Client: The target is a heavy metal-binding protein from Actinomycetes: MTHVTFSTTGFTCPSCVKKIEKTVGRLAGVDDVAVMFNANKVRVTFDETAQQADTIARTIADLGYPVTATSRPVAV

The starting binder is a nanobody: QVQLQESGGGLVQAGGSLRLSCAASGSTFGIKRDGWYRQAPGKQRELLASINSNGYAGYADSVKDRFTISRDNAKNTVYLQINSLKPEDTAVYYCNSVRADDEYNREKYWGQGTQVTVSS

A model of the two together, with the target as the first chain:
């Protein structure tokens, strides 16, 4: 399992939280999606054998929330 | 402790369907992801479907139109409906549960597997 935090922009209202949780949570191999609205971050835990951080970052960006940074993966 | 027991496998003709069940015993606390994997002879174990901690289901592209994962929290049971089965779906199917009390420690539990054999 891998723990990655994505720094984002474009969080303008709380509806962003549900949208990101739903869309990223529907990716195969995702455990948790924690949207830190006030910090402009999304933390995702996922099975690295079945899912990739780049795919998750693209998914977030495609929803309208550009990803400006990706943390180092942390094994959990 | 958590123990997982799969059931519902067997021999089925191509085009048929099965519903696999994964009954969990022990704690129901801390579920982060429940999932189904399979492993065919000579191949690596592959993730088929998962339900995350928020209840959203995800599917591998190879099965997304034919397989459906669901969870019944009252029965502590996860299901995999597998439809339109093909001979290439022949494999041992494993359920998996990921549990955690905190953000740093994840415990993975695996069932012993159930054989699904699809005849032409």
């Amino acid at each position: 399992m891998t723990h990655v935090t994505f720094s984002t922009t474009g969080f303008t209202c709380p509806s962003c939280v549900k949208k990101i949780e739903k869309t990223v949570g529907r990716l195969a191999g995702v455990d948790d999606v924690a949207v830190m609205f006030n910090a402009n971050k999304v933390r995702v835990t996922f099975d690295e054998t079945a899912q990739q951080a780049d795919t998750i970052a693209r998914t977030i960006a495609d929803l309208g929330y550009p990803v400006t940074a990706t943390s180092r993966p942390v094994a959990v | 402790q958590v123990q997982l027991q799969e059931s519902g496998g067997g021999l089925v003709q191509a085009g048929g369907s099965l519903r696999l069940s994964c009954a969990a015993s022990g704690s129901t606390f801390g579920i982060k992801r429940d999932g189904w994997y399979r492993q065919a002879p000579g191949k690596q174990r592959e993730l088929l479907a998962s339900i995350n901690s928020n209840g959203y289901a995800g599917y591998a592209d190879s099965v997304k139109d034919r397989f459906t994962i669901s969870r019944d929290n009252a029965k502590n049971t996860v299901y995999l409906q597998i439809n339109s089965l093909k001979p290439e779906d022949t494999a041992v199917y494993y359920c998996n549960s990921v549990r955690a009390d905190d953000e740093y420690n994840r415990e993975k539990y695996w069932g012993q597997g159930t054989q699904v054999t699809v005849s032409s």

Where do they meet?

Consultant: The target offers a helix (E21, K22, G25, R26), strands (including H3, D31, D32, R43, T45) and loops (including M1, A28, G29, D47, V76). Numbering runs sequentially along each chain, not by an antibody scheme. All structures are computed, and every binding change reflects a model's assessment of the interface rather than a measurement.

Client: Briefly, what does the binder's E103→I do to predicted binding?

Consultant: Improves it, so this becomes the working design. In CDR3, glutamate only grazes target H3, R43 and V76. Isoleucine rests against H3, suggesting that a nonpolar side chain suits that ring.

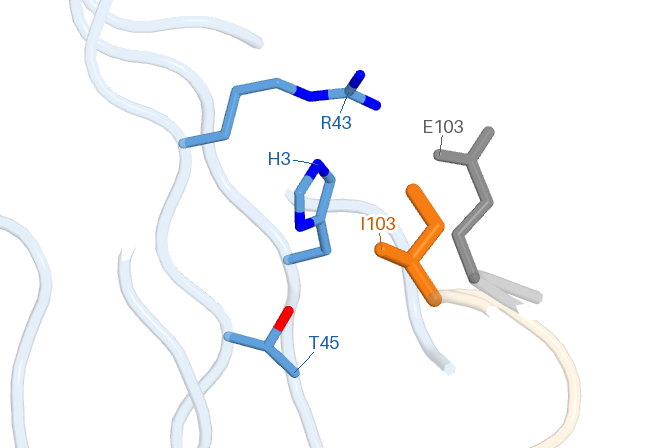
E103→I near target H3, R43 and T45, with the old side chain gray, the new orange and target residues blue. Here and below, any dashes link polar atoms that lie close in one sampled model; only those that persist from model to model count as bonds in the text.

Client: Does R33→S with N52→D, S53→G and A57→V enhance predicted affinity over the working design?

Consultant: No, it is greatly diminished, and the model cannot place the binder reliably. Previously, binder R33 in CDR1 and N52 and S53 in CDR2 all engage target D31, while A57 skims target R26. Aspartate beside D31 might be repelled, but no swap is isolated.

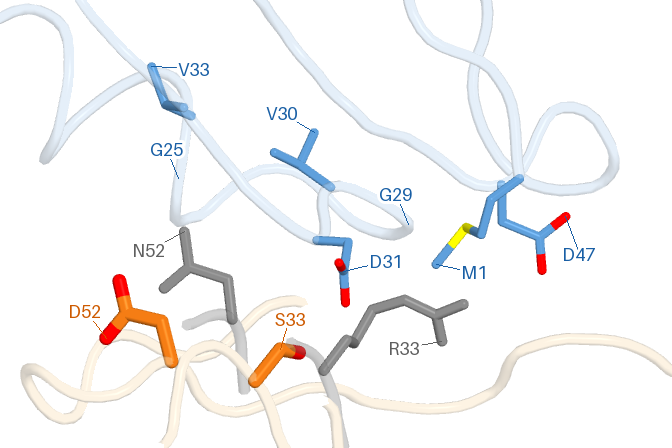
R33→S and N52→D around target G25, G29 and D31.

Client: Is the predicted effect of S53→N with N54→F positive, negative or null?

Consultant: Strongly negative, with no dependable pose. Binder S53 hydrogen-bonds to target D31's backbone, and N54 brushes target V33. Larger residues may crowd this strand edge.

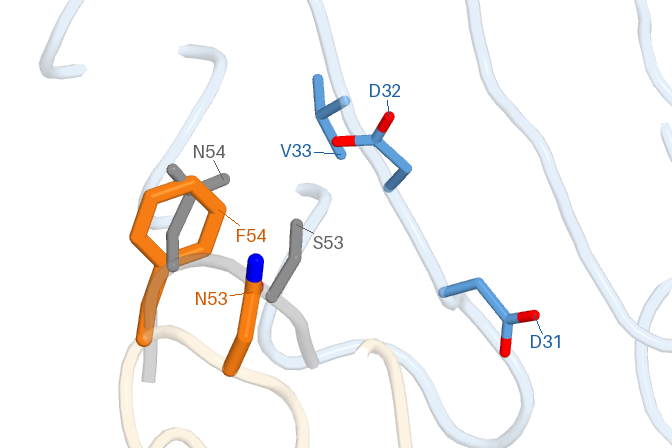
S53→N and N54→F beside target D31, D32 and V33.

Client: R33→Y with V98→R, and predicted binding?

Consultant: They impair it. Tyrosine lies against target M1, V30 and D31 but loses arginine's salt bridge to D31. Binder R98, in CDR3, bridges to D31 where valine hardly reached, while binder R106 loses its bridge to target D32. Relocating the charge apparently doesn't compensate.

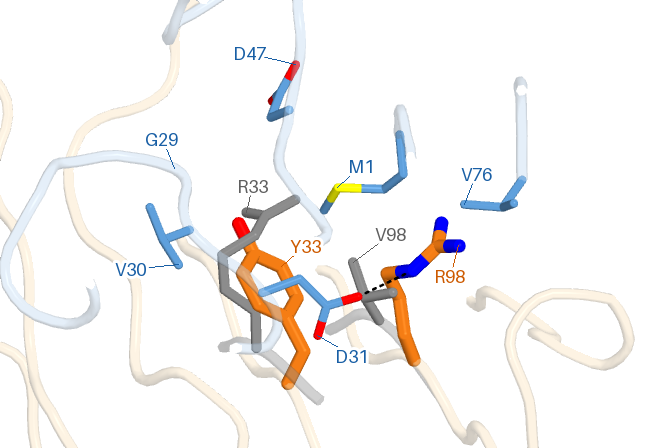
R33→Y and V98→R near target M1, V30 and D31.

Client: Is affinity predicted to rise with N54→L, Y56→N, A57→Y and G58→W?

Consultant: No, it falls sharply, leaving no credible placement. Binder Y56 covers the target helix at E21, K22, G25 and R26; the other replaced CDR2 residues make only glancing contact. Losing that ring or adding bulk nearby could be responsible.

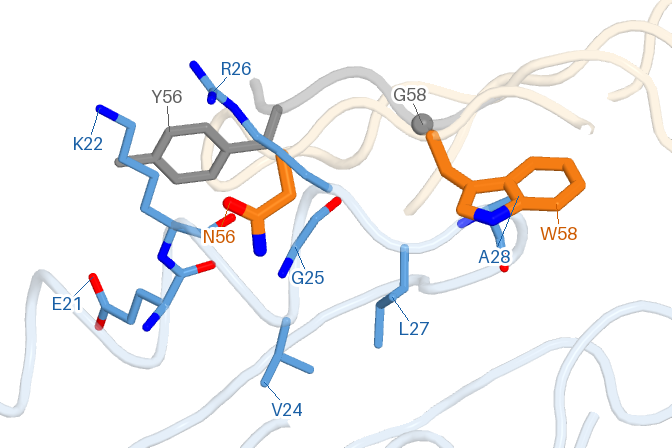
Y56→N and G58→W laid onto the earlier pose, by target E21, K22 and G25 to A28.

Client: Which way does K32→N move predicted affinity?

Consultant: Down. The binder's lysine touches target D31 and forms a salt bridge with target D32; asparagine finds no lasting partner here. Binder S50 also loses its hydrogen bond to target G29, hinting at a wider shift.

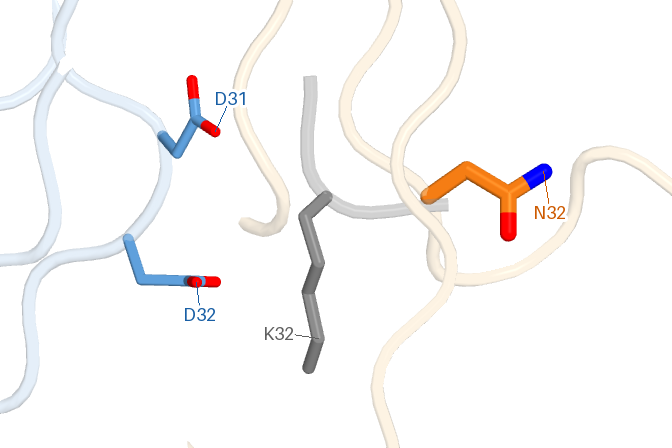
K32→N beside target D31 and D32.

Client: What do R33→S, D34→N, D102→S and Y104→N do to modelled binding?

Consultant: They improve it, and all enter the working design. Binder S33 hydrogen-bonds to target D31 in place of the salt bridge, and binder S53 gains a bond to target D32. Binder positions 34 and 102 have no stable contact either way, and 104 stays peripheral. Shedding acids may help near an acidic patch, but the credit is shared.

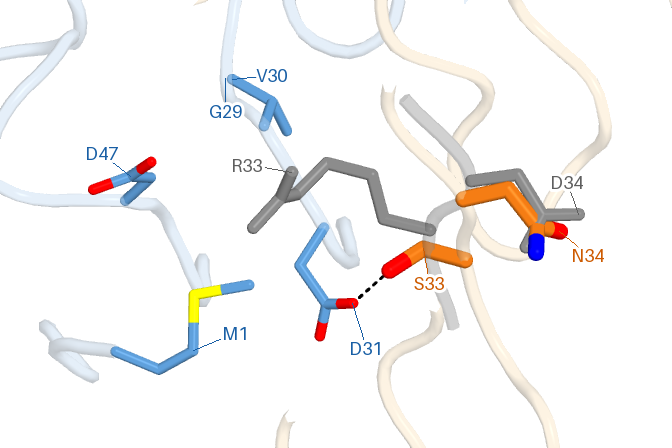
R33→S and D34→N near target G29, D31 and D47.

Client: Does reversing one, S33→R, enhance predicted affinity?

Consultant: No, it is much diminished, although the salt bridge to target D31 returns. Binder V98 loses contact with target M1. This isolates serine's advantage in this background, perhaps because a short side chain lets the surfaces settle closer.

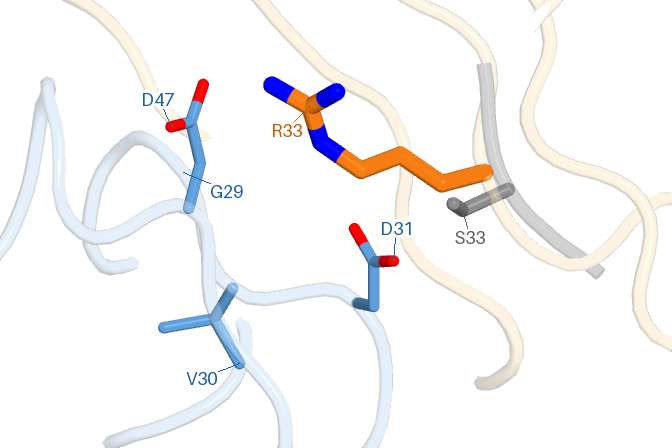
S33→R near target G29, V30, D31 and D47.

Client: G58→I with R106→K: is the predicted effect positive, negative or null?

Consultant: Heavily negative, and the pose becomes uncertain. Binder R106 lies against target M1 and V76 while bridging to D31, and lysine may not reproduce that arrangement. Alternatively, isoleucine may not fit where glycine skirts target R26 to A28.

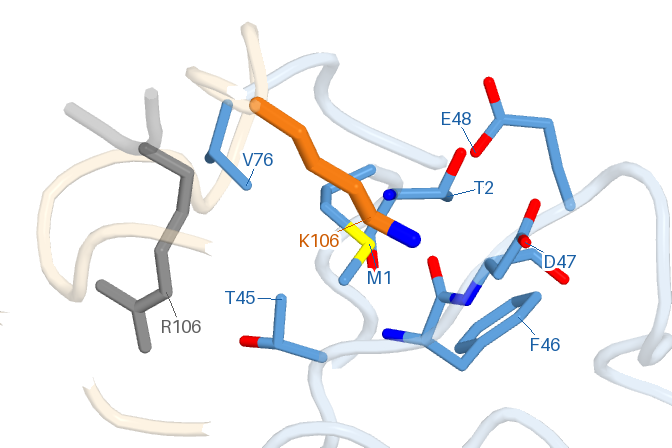
R106→K laid onto the earlier pose, near target M1, T45 and V76.

Client: Briefly, K108→Q and predicted binding?

Consultant: No real effect, so the working design stands. In CDR3, glutamine gives up lysine's salt bridge to target D47 and most contact with M1. That bridge seems dispensable, or is offset by binder N52's new hydrogen bond to target G25.

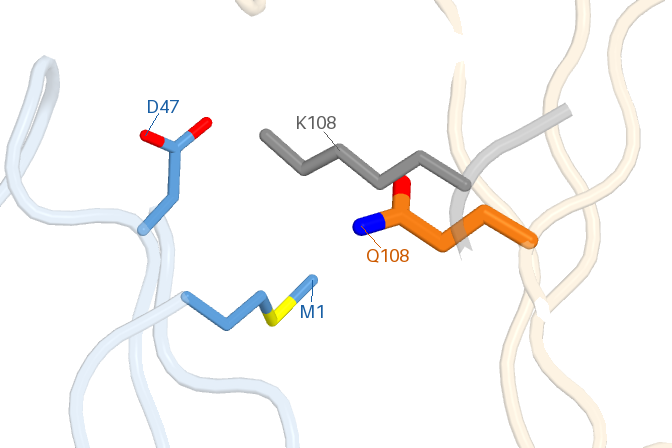
K108→Q beside target M1 and D47.

Client: Does N105→V with E107→R give higher predicted affinity?

Consultant: Yes, and both are kept. Valine just reaches target V76, which asparagine does not, while binder position 107 remains without a steady partner. Binder K32 now bridges to target D32, and binder V98 meets D31. The benefit may be indirect, through CDR3's shape or charge.

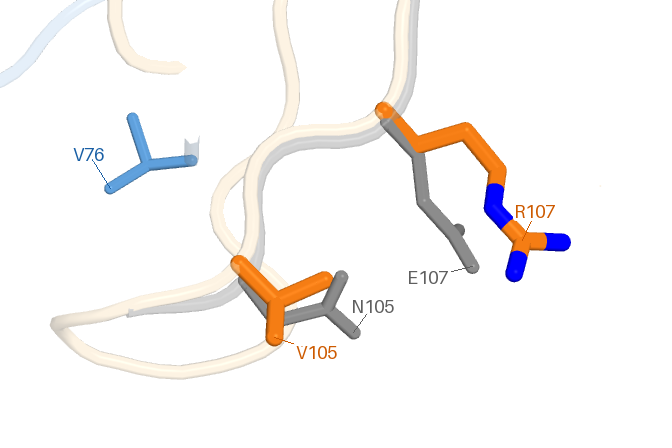
N105→V and E107→R near target V76.

Client: What is the predicted effect of S33→R, I103→E, N104→D and R106→Y?

Consultant: Very negative. Tyrosine spreads over target M1, H3, T45 and V76 and hydrogen-bonds to D32, but arginine's bridge to D31 disappears. Binder R33 turns to the backbone of target G25 and V30, while binder Y37 and S50 lose their bonds to target D47 and G29. The new contacts seem to come with a poorer overall fit.

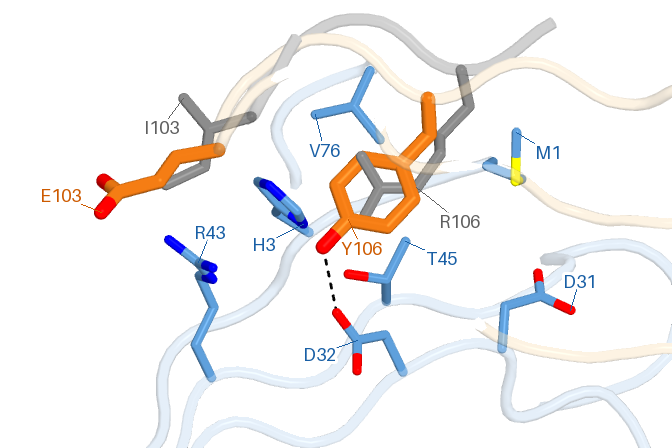
R106→Y and I103→E near target M1, H3, D31, D32 and R43.

Client: How does modelled binding respond to Y59→L with V105→Y?

Consultant: It weakens. Before and after, binder position 59 merely skims target R26 and A28, and 105 skims V76. Binder V98 loses touch with target D31, but the contacts explain little.

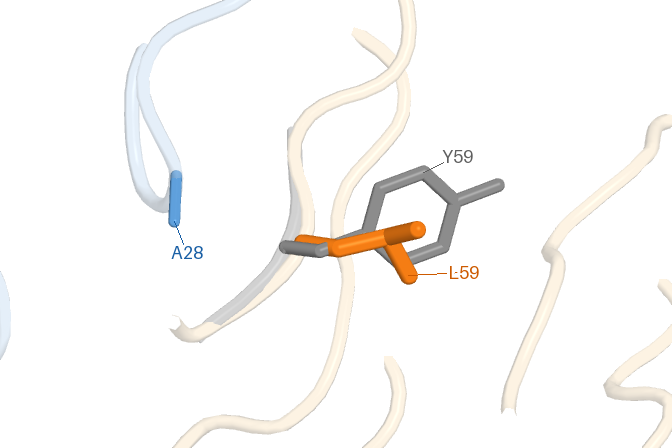
Y59→L beside target A28.

Client: Is predicted affinity enhanced by G58→L, Y59→L, V98→Q and I103→H?

Consultant: No, it drops steeply, without a trustworthy pose. Binder V98 normally rests on target M1 and D31, and I103 on R43. More polar replacements may spoil that packing, or leucine at 58 may crowd the target's loop.

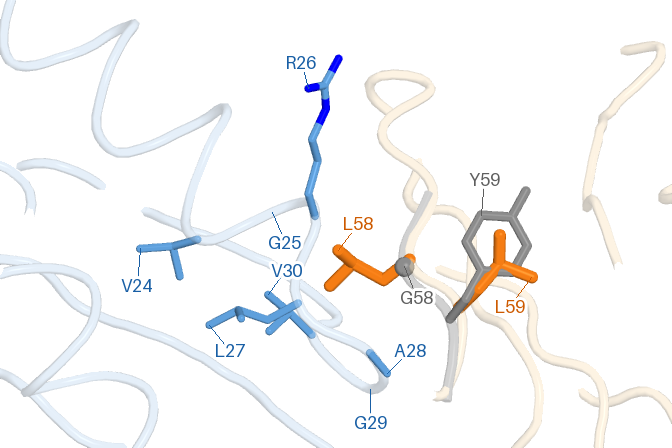
G58→L and Y59→L laid onto the earlier pose, along target G25 to G29.

Client: Is S50→A predicted to be positive, negative or null?

Consultant: Severely negative; the model no longer settles on a placement. This CDR2 serine hydrogen-bonds to target G29's backbone. Alanine removes only the hydroxyl, so that group probably helps anchor the binder.

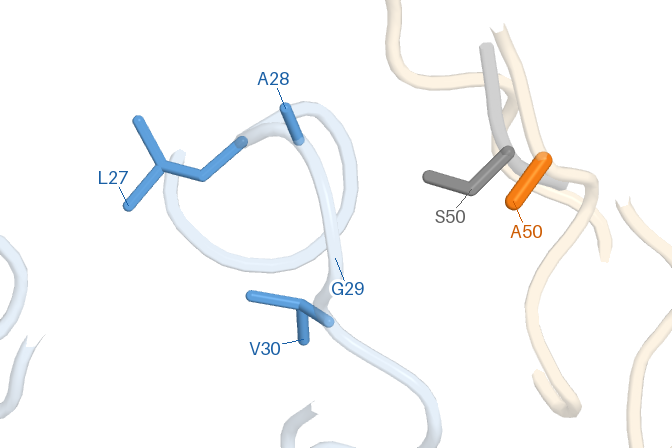
S50→A beside target L27 to V30.

Client: Briefly, K32→N with K108→Q, and predicted binding?

Consultant: They improve it and join the working design. Binder N32 exchanges the salt bridge to target D32 for hydrogen bonds to D31's backbone and side chain, while Q108 again relinquishes target D47. Separately, in earlier backgrounds, the first hurts and the second is neutral. Perhaps the smaller binder S33 now gives asparagine room, though nothing isolates that.

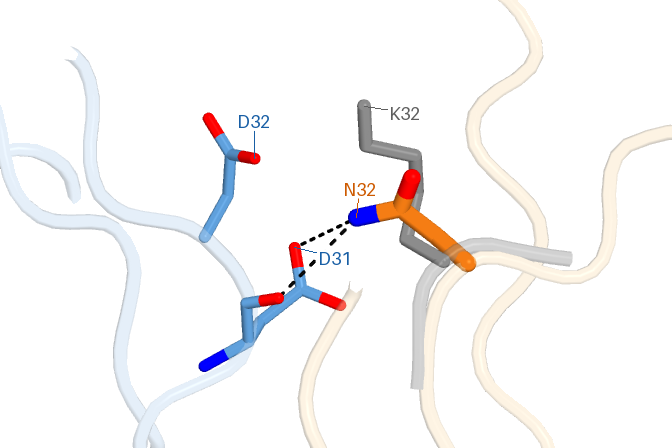
K32→N beside target D31 and D32.

Client: Does A57→F with R106→Y strengthen predicted affinity?

Consultant: No, it is far weaker, with no convincing pose. Tyrosine cannot supply binder R106's salt bridge to target D31, and phenylalanine adds bulk where alanine grazes target R26. Either could matter.

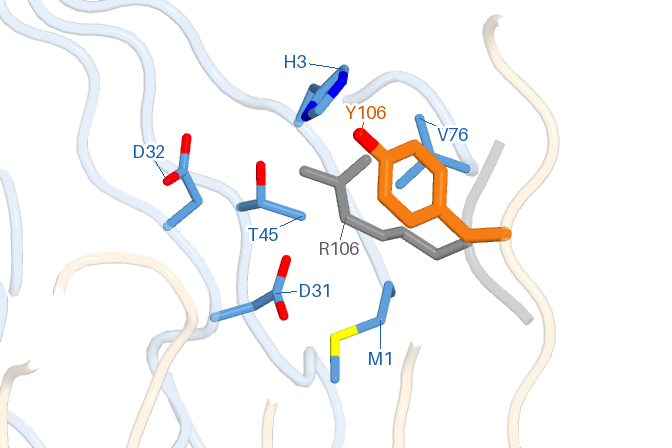
R106→Y laid onto the earlier pose, near target M1, D31, T45 and V76.

Client: Which way do N32→H, N52→T, G58→S and N104→A move predicted affinity?

Consultant: Far down, and the placement is unreliable. Binder N32 and N52 both engage target D31, whereas G58 and N104 touch the target only lightly. Disturbing the fit around D31 is plausible, but the swaps cannot be separated.

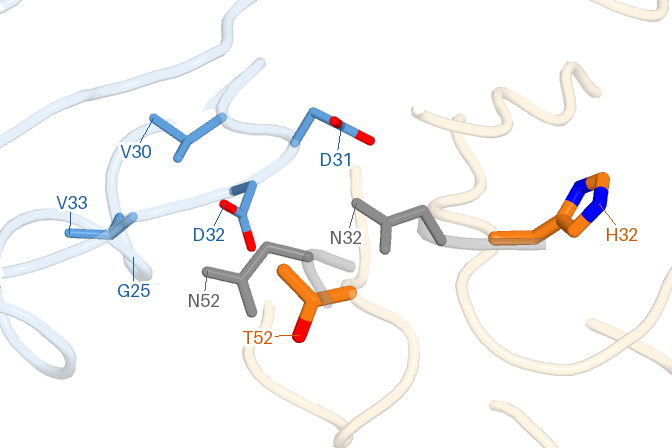
N52→T and N32→H laid onto the earlier pose, around target G25, D31 and D32.

Client: Which design is best overall?

Consultant: The one completed by K32→N and K108→Q: QVQLQESGGGLVQAGGSLRLSCAASGSTFGINSNGWYRQAPGKQRELLASINSNGYAGYADSVKDRFTISRDNAKNTVYLQINSLKPEDTAVYYCNSVRADSINVRRQYWGQGTQVTVSS

It also carries R33→S, D34→N, D102→S, E103→I, Y104→N, N105→V and E107→R. Its interface is modelled with confidence, and its predicted binding is far better than the starting design's.

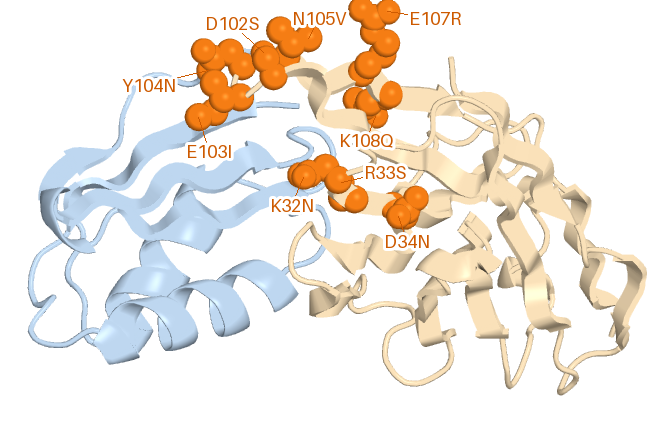
The final complex, target pale blue and binder pale orange, with side chains changed from the start as orange spheres.

Client: So what does this target want?

Consultant: The predictions favor compact hydrogen-bonding residues around target D31: binder N32, S33 and S53, with N52 alongside and R106 providing a salt bridge. They favor a hydroxyl at binder 50 for target G29's backbone, and a nonpolar side chain at 103 near target H3 and R43. The best design also retains binder Y56's ring on the helix, V98 against target M1, and framework Y37 and L47 against target D47 and A28 respectively.

They disfavor alanine at binder 50 and, in the later background, arginine at 33. Every design replacing binder S53, G58 or R106 fares much worse, though always with other swaps. Extra salt bridges alone are no guarantee of better predicted binding.